# A helical minibinder against a STAS/SEC14 domain protein

The site on this STAS/SEC14 domain-containing protein from Sphingomonadaceae mixes two kinds of chemistry. Helical leucines and an alanine lie among glutamines and arginines, with loops alongside. A binder has to cover the nonpolar surface while accommodating polar groups that give up water when buried. All structures and binding effects described here are computed, and none is measured in a laboratory.

Target sequence: MPDCHYALTFRPDLRLMDVAWHRHFTVNDVAAYARACWTEFDRHGFYPGYLLRMDMSRSAIQPQNALAMFRTHFAGFPQARRIAIVTASALARLQVQREMTQSYLQIFDRADTAFAWLTQDVAAVA

Starting 66-residue minibinder: SFSPKTRARIIFLRKALAEAYAELAKIEKELKETEEGREEKEEEKGWVLDEMKLVKKMLANLIYNN

This is the structural model for those sequences.
Amino acid sequence: MPDCHYALTFRPDLRLMDVAWHRHFTVNDVAAYARACWTEFDRHGFYPGYLLRMDMSRSAIQPQNALAMFRTHFAGFPQARRIAIVTASALARLQVQREMTQSYLQIFDRADTAFAWLTQDVAAVA
Amino acid sequence: SFSPKTRARIIFLRKALAEAYAELAKIEKELKETEEGREEKEEEKGWVLDEMKLVKKMLANLIYNN
């Protein structure tokens, strides 16, 4: 999918929905992104209790009207067990904290530390 | 004087505000350098200004309503 706003990858072996945002979203971009998320989530056989990484390190902040549309389009989306947000931006962190209040969400400066936290329960094969 | 939690929040909000000013300066420089993508850059400037307004309001509430 040649989408310049995001990359969306599913890892069924880890039950991981792995998302990267590349830039800001318009209201219409959010609708298309949400439809892709809903469709691909179902197509890959995911269900509640999955792991979510959202890498926002390249997209700093979003327009406020886009944030409102994320709330609308993701209402009722299956609940993750853990959510890791990746951003080093104080502005992006404030947006996340304002919009996402889940107790199972944490924010990380780096994608690798987020991944380690998300997959900590996966038994390491010696 | 502020609680440790409130002080930490003020410091964080000031960091966010500084980040917003830096982003605006970057956008202004880009606008001076090229006409290409001007409309998009003006929009980006607008939503950075919108976030700054929220941060300033949060800061004011913490400082002047405690």
């Amino acid at each position: 999918m040649p989408d310049c706003h995001y990359a969306l990858t599913f890892r069924p072996d880890l039950r991981l929905m792995d998302v990267a945002w590349h830039r800001h979203f318009t209201v219409n971009d959010v609708a298309a992104y949400a439809r892709a998320c809903w469709t691909e989530f179902d197509r890959h056989g995911f269900y509640p209790g999955y792991l979510l990484r959202m890498d926002m390190s390249r997209s700093a902040i979003q327009p406020q009207n886009a944030l409102a549309m994320f709330r609308t389009h993701f209402a009722g989306f299956p609940q993750a067990r853990r959510i890791a947000i990746v951003t080093a931006s104080a502005l992006a962190r404030l947006q996340v904290q304002r919009e996402m209040t889940q107790s199972y969400l944490q924010i990380f400066d780096r994608a690798d530390t987020a991944f380690a936290w998300l997959t900590q329960d996966v038994a390491a094969v010696a | 004087s502020f609680s440790p939690k409130t002080r930490a929040r003020i410091i964080f909000l000031r960091k966010a505000l500084a980040e917003a000013y830096a982003e605006l300066a970057k956008i202004e420089k880009e606008l001076k350098e090229t006409e290409e993508g001007r409309e998009e850059k003006e929009e980006e400037k607008g939503w950075v200004l919108d976030e700054m307004k929220l941060v300033k309001k949060m800061l004011a509430n913490l400082i002047y309503n405690n």

Binder helix 1 lays F12, L13, A16 and A20 over a patch formed by target A90, L91 and L94, with binder R9 and E19 making hydrogen bonds at its edges. On binder helix 2, W47 meets target H24 and P63, while E51 reaches target Q64, Q95 and R98. Each trial alters the working design, the best so far, and is compared with it.

## The leucine patch and its polar neighbors

Trial 1 makes E51M on helix 2, and the modelled interaction gets much weaker. The glutamate hydrogen-bonds to target Q64 and Q95 and forms a salt bridge with R98. Methionine lies against target L94 and R98 but replaces none of those bonds. The binder also shifts, and its W47 leaves target H24. Nonpolar contact appears to be a poor exchange for this polar network, and E51 stays.

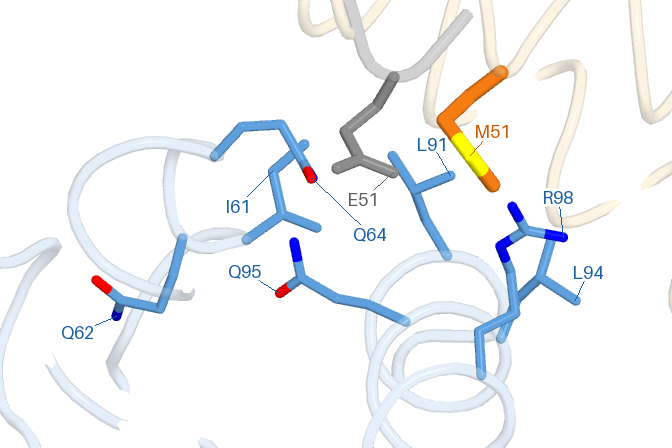
E51M near target Q64, Q95 and R98, with the old side chain gray, the new one orange and target residues blue. Here and below, any dashes link polar atoms that lie close in one sampled model; the description keeps to bonds found in a majority of the models.

Trial 2, F12I on helix 1, is computed to be unfavorable. The phenyl ring spreads across target A90, R93 and L94, whereas isoleucine only grazes L94. Binder A16 gains contact with target L91, but that seems not to make up for the ring's reach. F12 is retained.

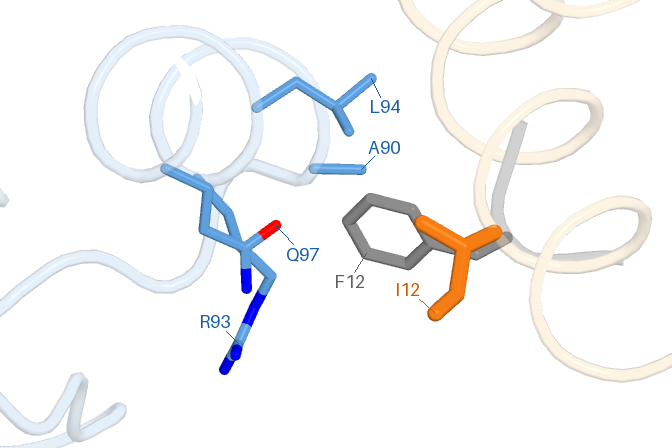
F12I beside target A90, R93, L94 and Q97.

With A20S on helix 1 in trial 3, the modelled interface deteriorates sharply. Alanine rests on target L91, which serine hardly reaches, and nearby binder E19 loses its hydrogen bond to target S89 and its packing with S89 and L91. A hydroxyl probably suits this close nonpolar contact poorly, so the alanine remains.

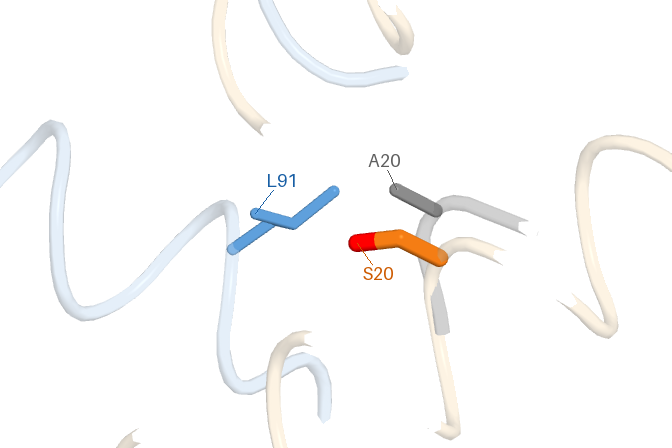
A20S next to target L91.

Trial 4 introduces V55L on helix 2, which underperforms in silico by a wide margin. Valine only brushes target L91 and L94, while leucine makes firmer contact with L94. That looks like a gain, so the contacts do not explain the result. The working design keeps V55.

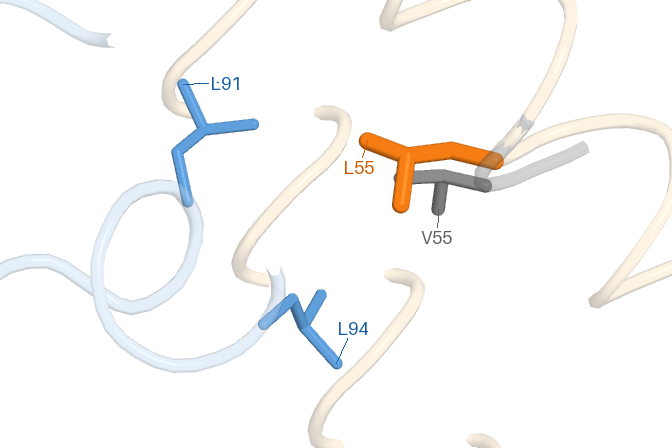
V55L facing target L91 and L94.

## From the rim to the center

K15R on helix 1, in trial 5, leaves the modelled interaction essentially unchanged. Lysine and arginine each skim target A90. Both are long and positively charged, and neither finds a polar partner on the target, which may be why they behave alike. The substitution is not carried forward.

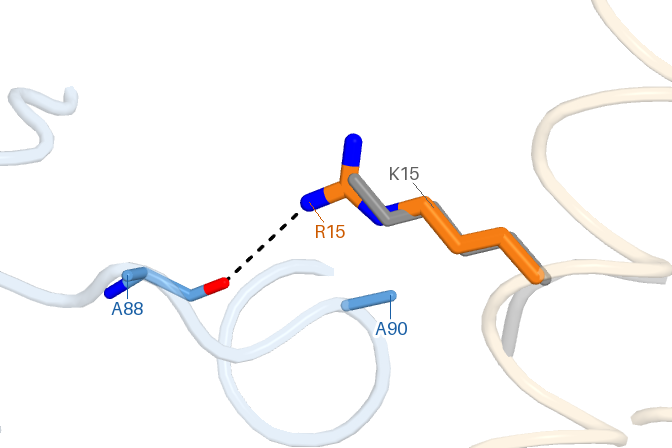
K15R near target A88 and A90.

Trial 6 tests E51L, and it is computed to be strongly unfavorable. The variant cannot be placed reliably on the target, so its contacts are uncertain. Like methionine, leucine has no way to reproduce the glutamate's bonds to target Q64, Q95 and R98, a plausible cause of the decline. E51 is kept.

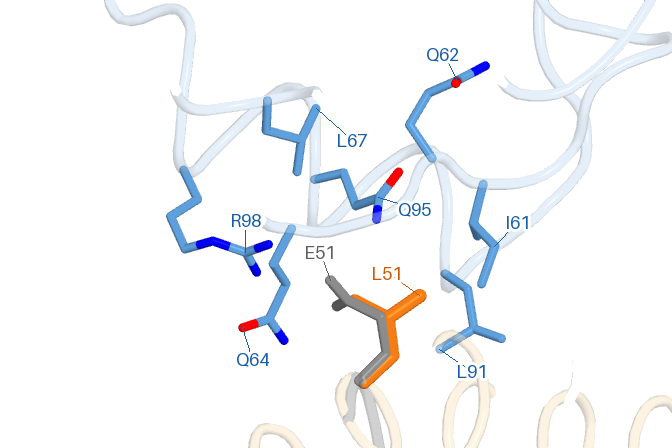
E51L laid onto the earlier design's pose, near target Q64, Q95 and R98.

In trial 7, R9N on helix 1 performs about the same in silico. Arginine hydrogen-bonds to target Q97, and the shorter asparagine makes no lasting contact. That bond evidently adds little, perhaps because water can satisfy groups at the rim equally well. R9 stays in place.

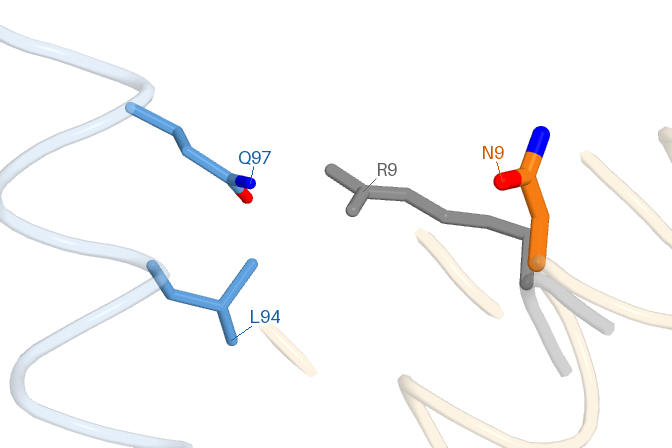
R9N near target L94 and Q97.

Trial 8 makes E23M on helix 1, and the modelled interface improves. The glutamate has no persistent target partner, while methionine lightly touches target I61 and L91. Packing between binder A20 and target L91 is lost, as is the backbone hydrogen bond from binder D50 to target Q64. The new contacts are light, but exchanging an unpaired charge for a flexible nonpolar chain beside hydrophobic residues may explain the gain. M23 enters the working design.

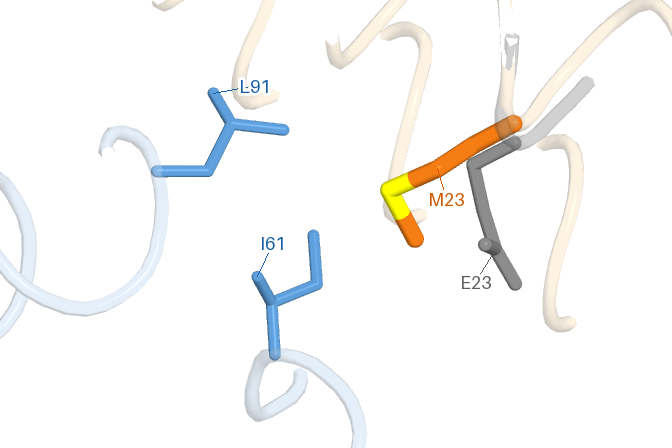
E23M beside target I61 and L91.

Trial 9, V48I on helix 2, is computed to be roughly neutral. Either side chain makes only glancing contact with target I61, so the extra carbon seems to cover little. The backbone bond from binder D50 to target Q64 returns without a clear benefit, and V48 remains.

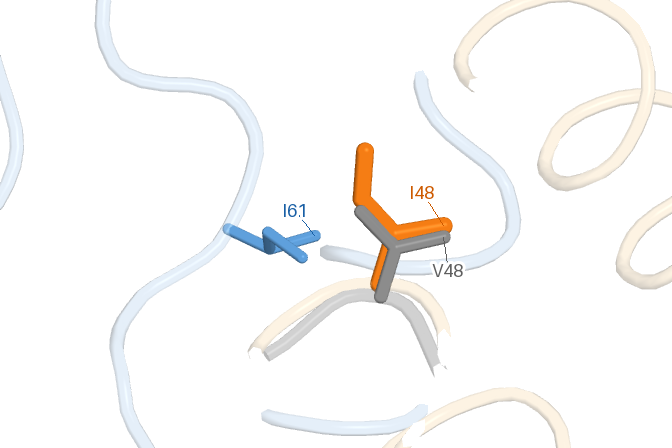
V48I near target I61.

## The glutamates facing R98 and S89

With E51T in trial 10, the modelled interaction becomes far weaker. In the working design, the glutamate lies against target I61 and Q95 and still bonds to Q64, Q95 and R98. Threonine merely grazes target L91 and L94. Although polar, it is uncharged and probably too short for the glutamate's partners. Added helix 1 contacts with target A90 and L91 do not compensate, and the substitution is dropped.

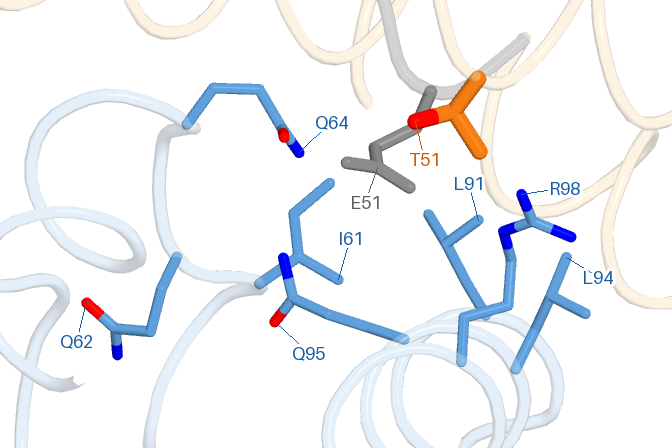
E51T with target Q64, L91, L94, Q95 and R98.

Trial 11 places E19R on helix 1 and greatly underperforms in silico. The glutamate hydrogen-bonds to target S89 and the backbone of A90, and sits against S89 and L91. Arginine keeps only the L91 contact. Backbone NH groups near the start of a helix often welcome a negative acceptor, which may explain why a positive donor fits badly. E19 is retained.

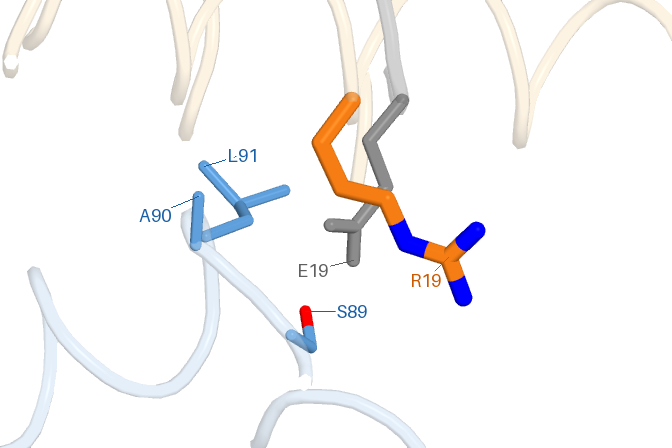
E19R at target S89, A90 and L91.

Trial 12 tries E19Q, and the modelled interface deteriorates, though less than with arginine. Glutamine preserves the glutamate's contacts and adds a hydrogen bond to the backbone of target L91. The contacts alone therefore do not account for the loss. The missing negative charge is a likely cause, consistent with the arginine result, and E19 stays.

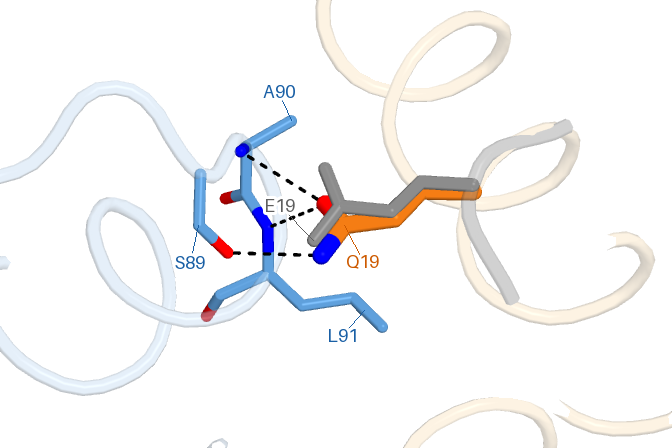
E19Q at target S89, A90 and L91.

## Both helices across the site

In trial 13, L13V on helix 1 outperforms the working design in silico. Both leucine and valine contact target L94, and the differences appear nearby. Binder K15 now rests on target A90, binder A16 reaches target L94, and binder E19 adds a hydrogen bond to the backbone of target L91. The smaller side chain may let the helix settle more closely. V13 is carried forward alongside M23.

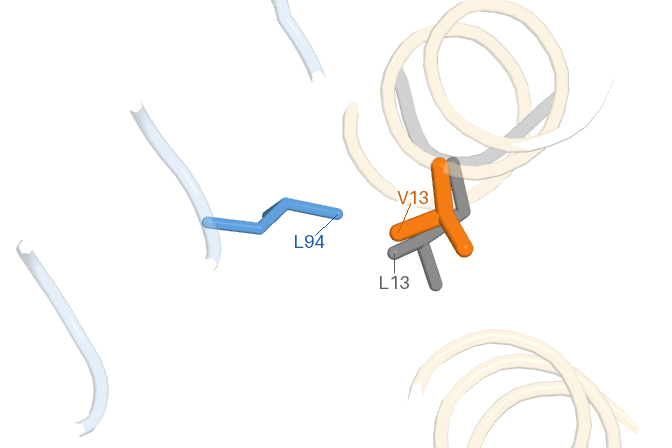
L13V against target L94.

Trial 14, A20Q, is computed to be highly unfavorable. At this stage alanine again rests on target L91, and glutamine does too. However, binder E51 loses its packing with target L91 and Q95, while binder W47 gains contact with target I61. Taken with serine, this suggests that a larger, polar side chain here disturbs the contacts around it. A20 is kept.

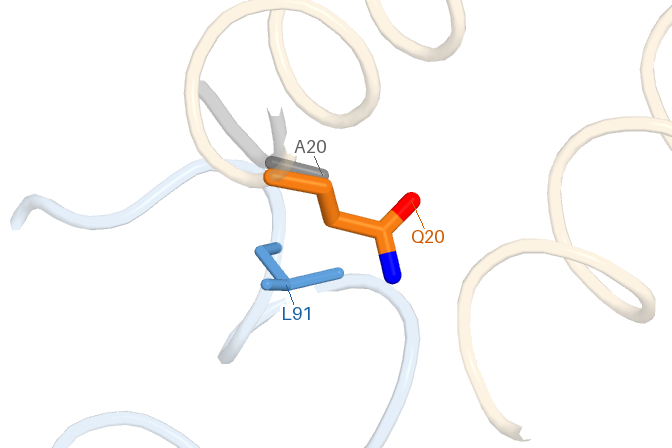
A20Q against target L91.

With W47I on helix 2 in trial 15, the modelled interaction gets stronger. Tryptophan lies against target H24 and P63. Isoleucine keeps those contacts and adds target I61, although binder E19 loses its packing with target L91. A compact, branched side chain seems to fit these loops better than the broad indole ring. I47 joins V13 and M23 in the working design.

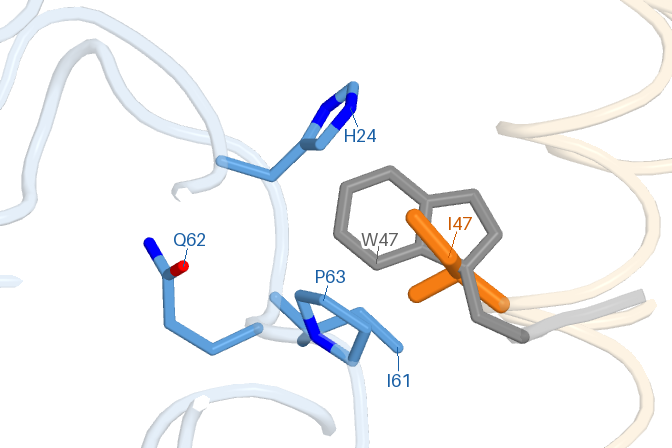
W47I among target H24, I61, Q62 and P63.

Trial 16 applies E19Q to this updated design, and it underperforms in silico. Glutamine retains the hydrogen bonds to target S89 and the A90 backbone and adds one to the L91 backbone, while binder K15 loses contact with target A90. The same direction of change in a different background supports a role for the charge. E19 remains.

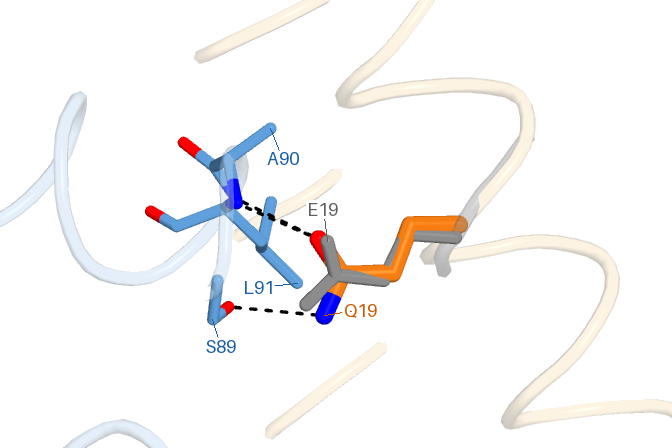
E19Q in the updated design, beside target S89, A90 and L91.

Trial 17 revisits E51M, and the modelled interface deteriorates, though less severely than in trial 1. The glutamate now sits against target I61, L91 and Q95, hydrogen-bonds to Q95 and pairs with R98. Methionine keeps the packing and extends it to target L94, and binder E43 gains a hydrogen bond to target H24. These additions apparently cannot offset the lost bonds to Q95 and R98, so E51 stays.

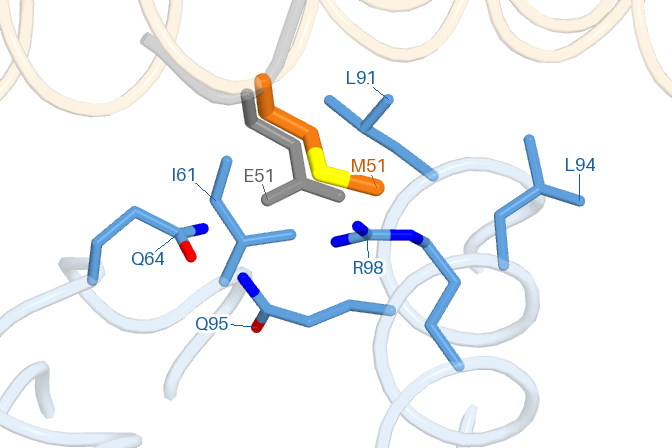
E51M in the updated design, among target I61, L91, L94, Q95 and R98.

## What this target wants from a binder

The best design overall carries L13V/E23M/W47I. It far outperforms the starting design in silico, and its interface is predicted with confidence.

Final sequence: SFSPKTRARIIFVRKALAEAYAMLAKIEKELKETEEGREEKEEEKGIVLDEMKLVKKMLANLIYNN

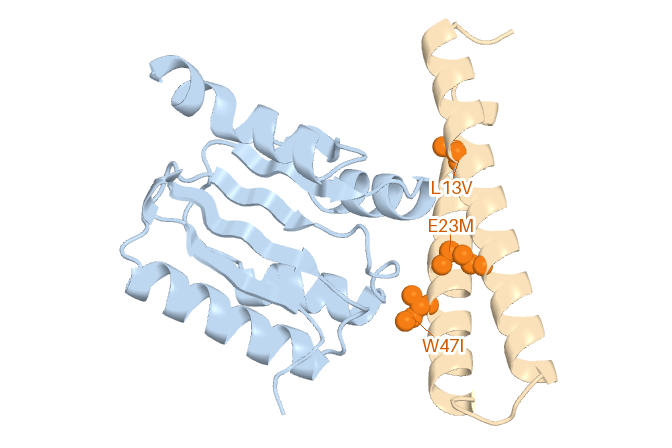
The whole final complex, with the target pale blue, the binder pale orange and the side chains that differ from the start as orange spheres.

The predictions favor a closely fitted nonpolar center supported by two binder glutamates. E51 supplies the length and charge to bond with target Q95 and R98, and methionine, leucine and threonine are all computed to do worse there. E19 engages target S89 and the A90 backbone, where even glutamine falls short.

Over target A90, L91 and L94, the predictions favor the broad ring of binder F12 and small nonpolar side chains at binder positions 13 and 20. Binder A16, V55 and M58 also cover this patch, although positions 16 and 58 are untested. Toward the loops, methionine is preferred at binder position 23, near target I61 and L91, and isoleucine at 47, against target H24, I61 and P63. Binder positions 9, 15 and 48 tolerate the substitutions tried without a predicted gain.

The changes to avoid, on these predictions, are neutralizing either glutamate, reversing the charge of binder E19, replacing binder F12 with isoleucine, putting a polar side chain at binder position 20, and enlarging binder V55 to leucine.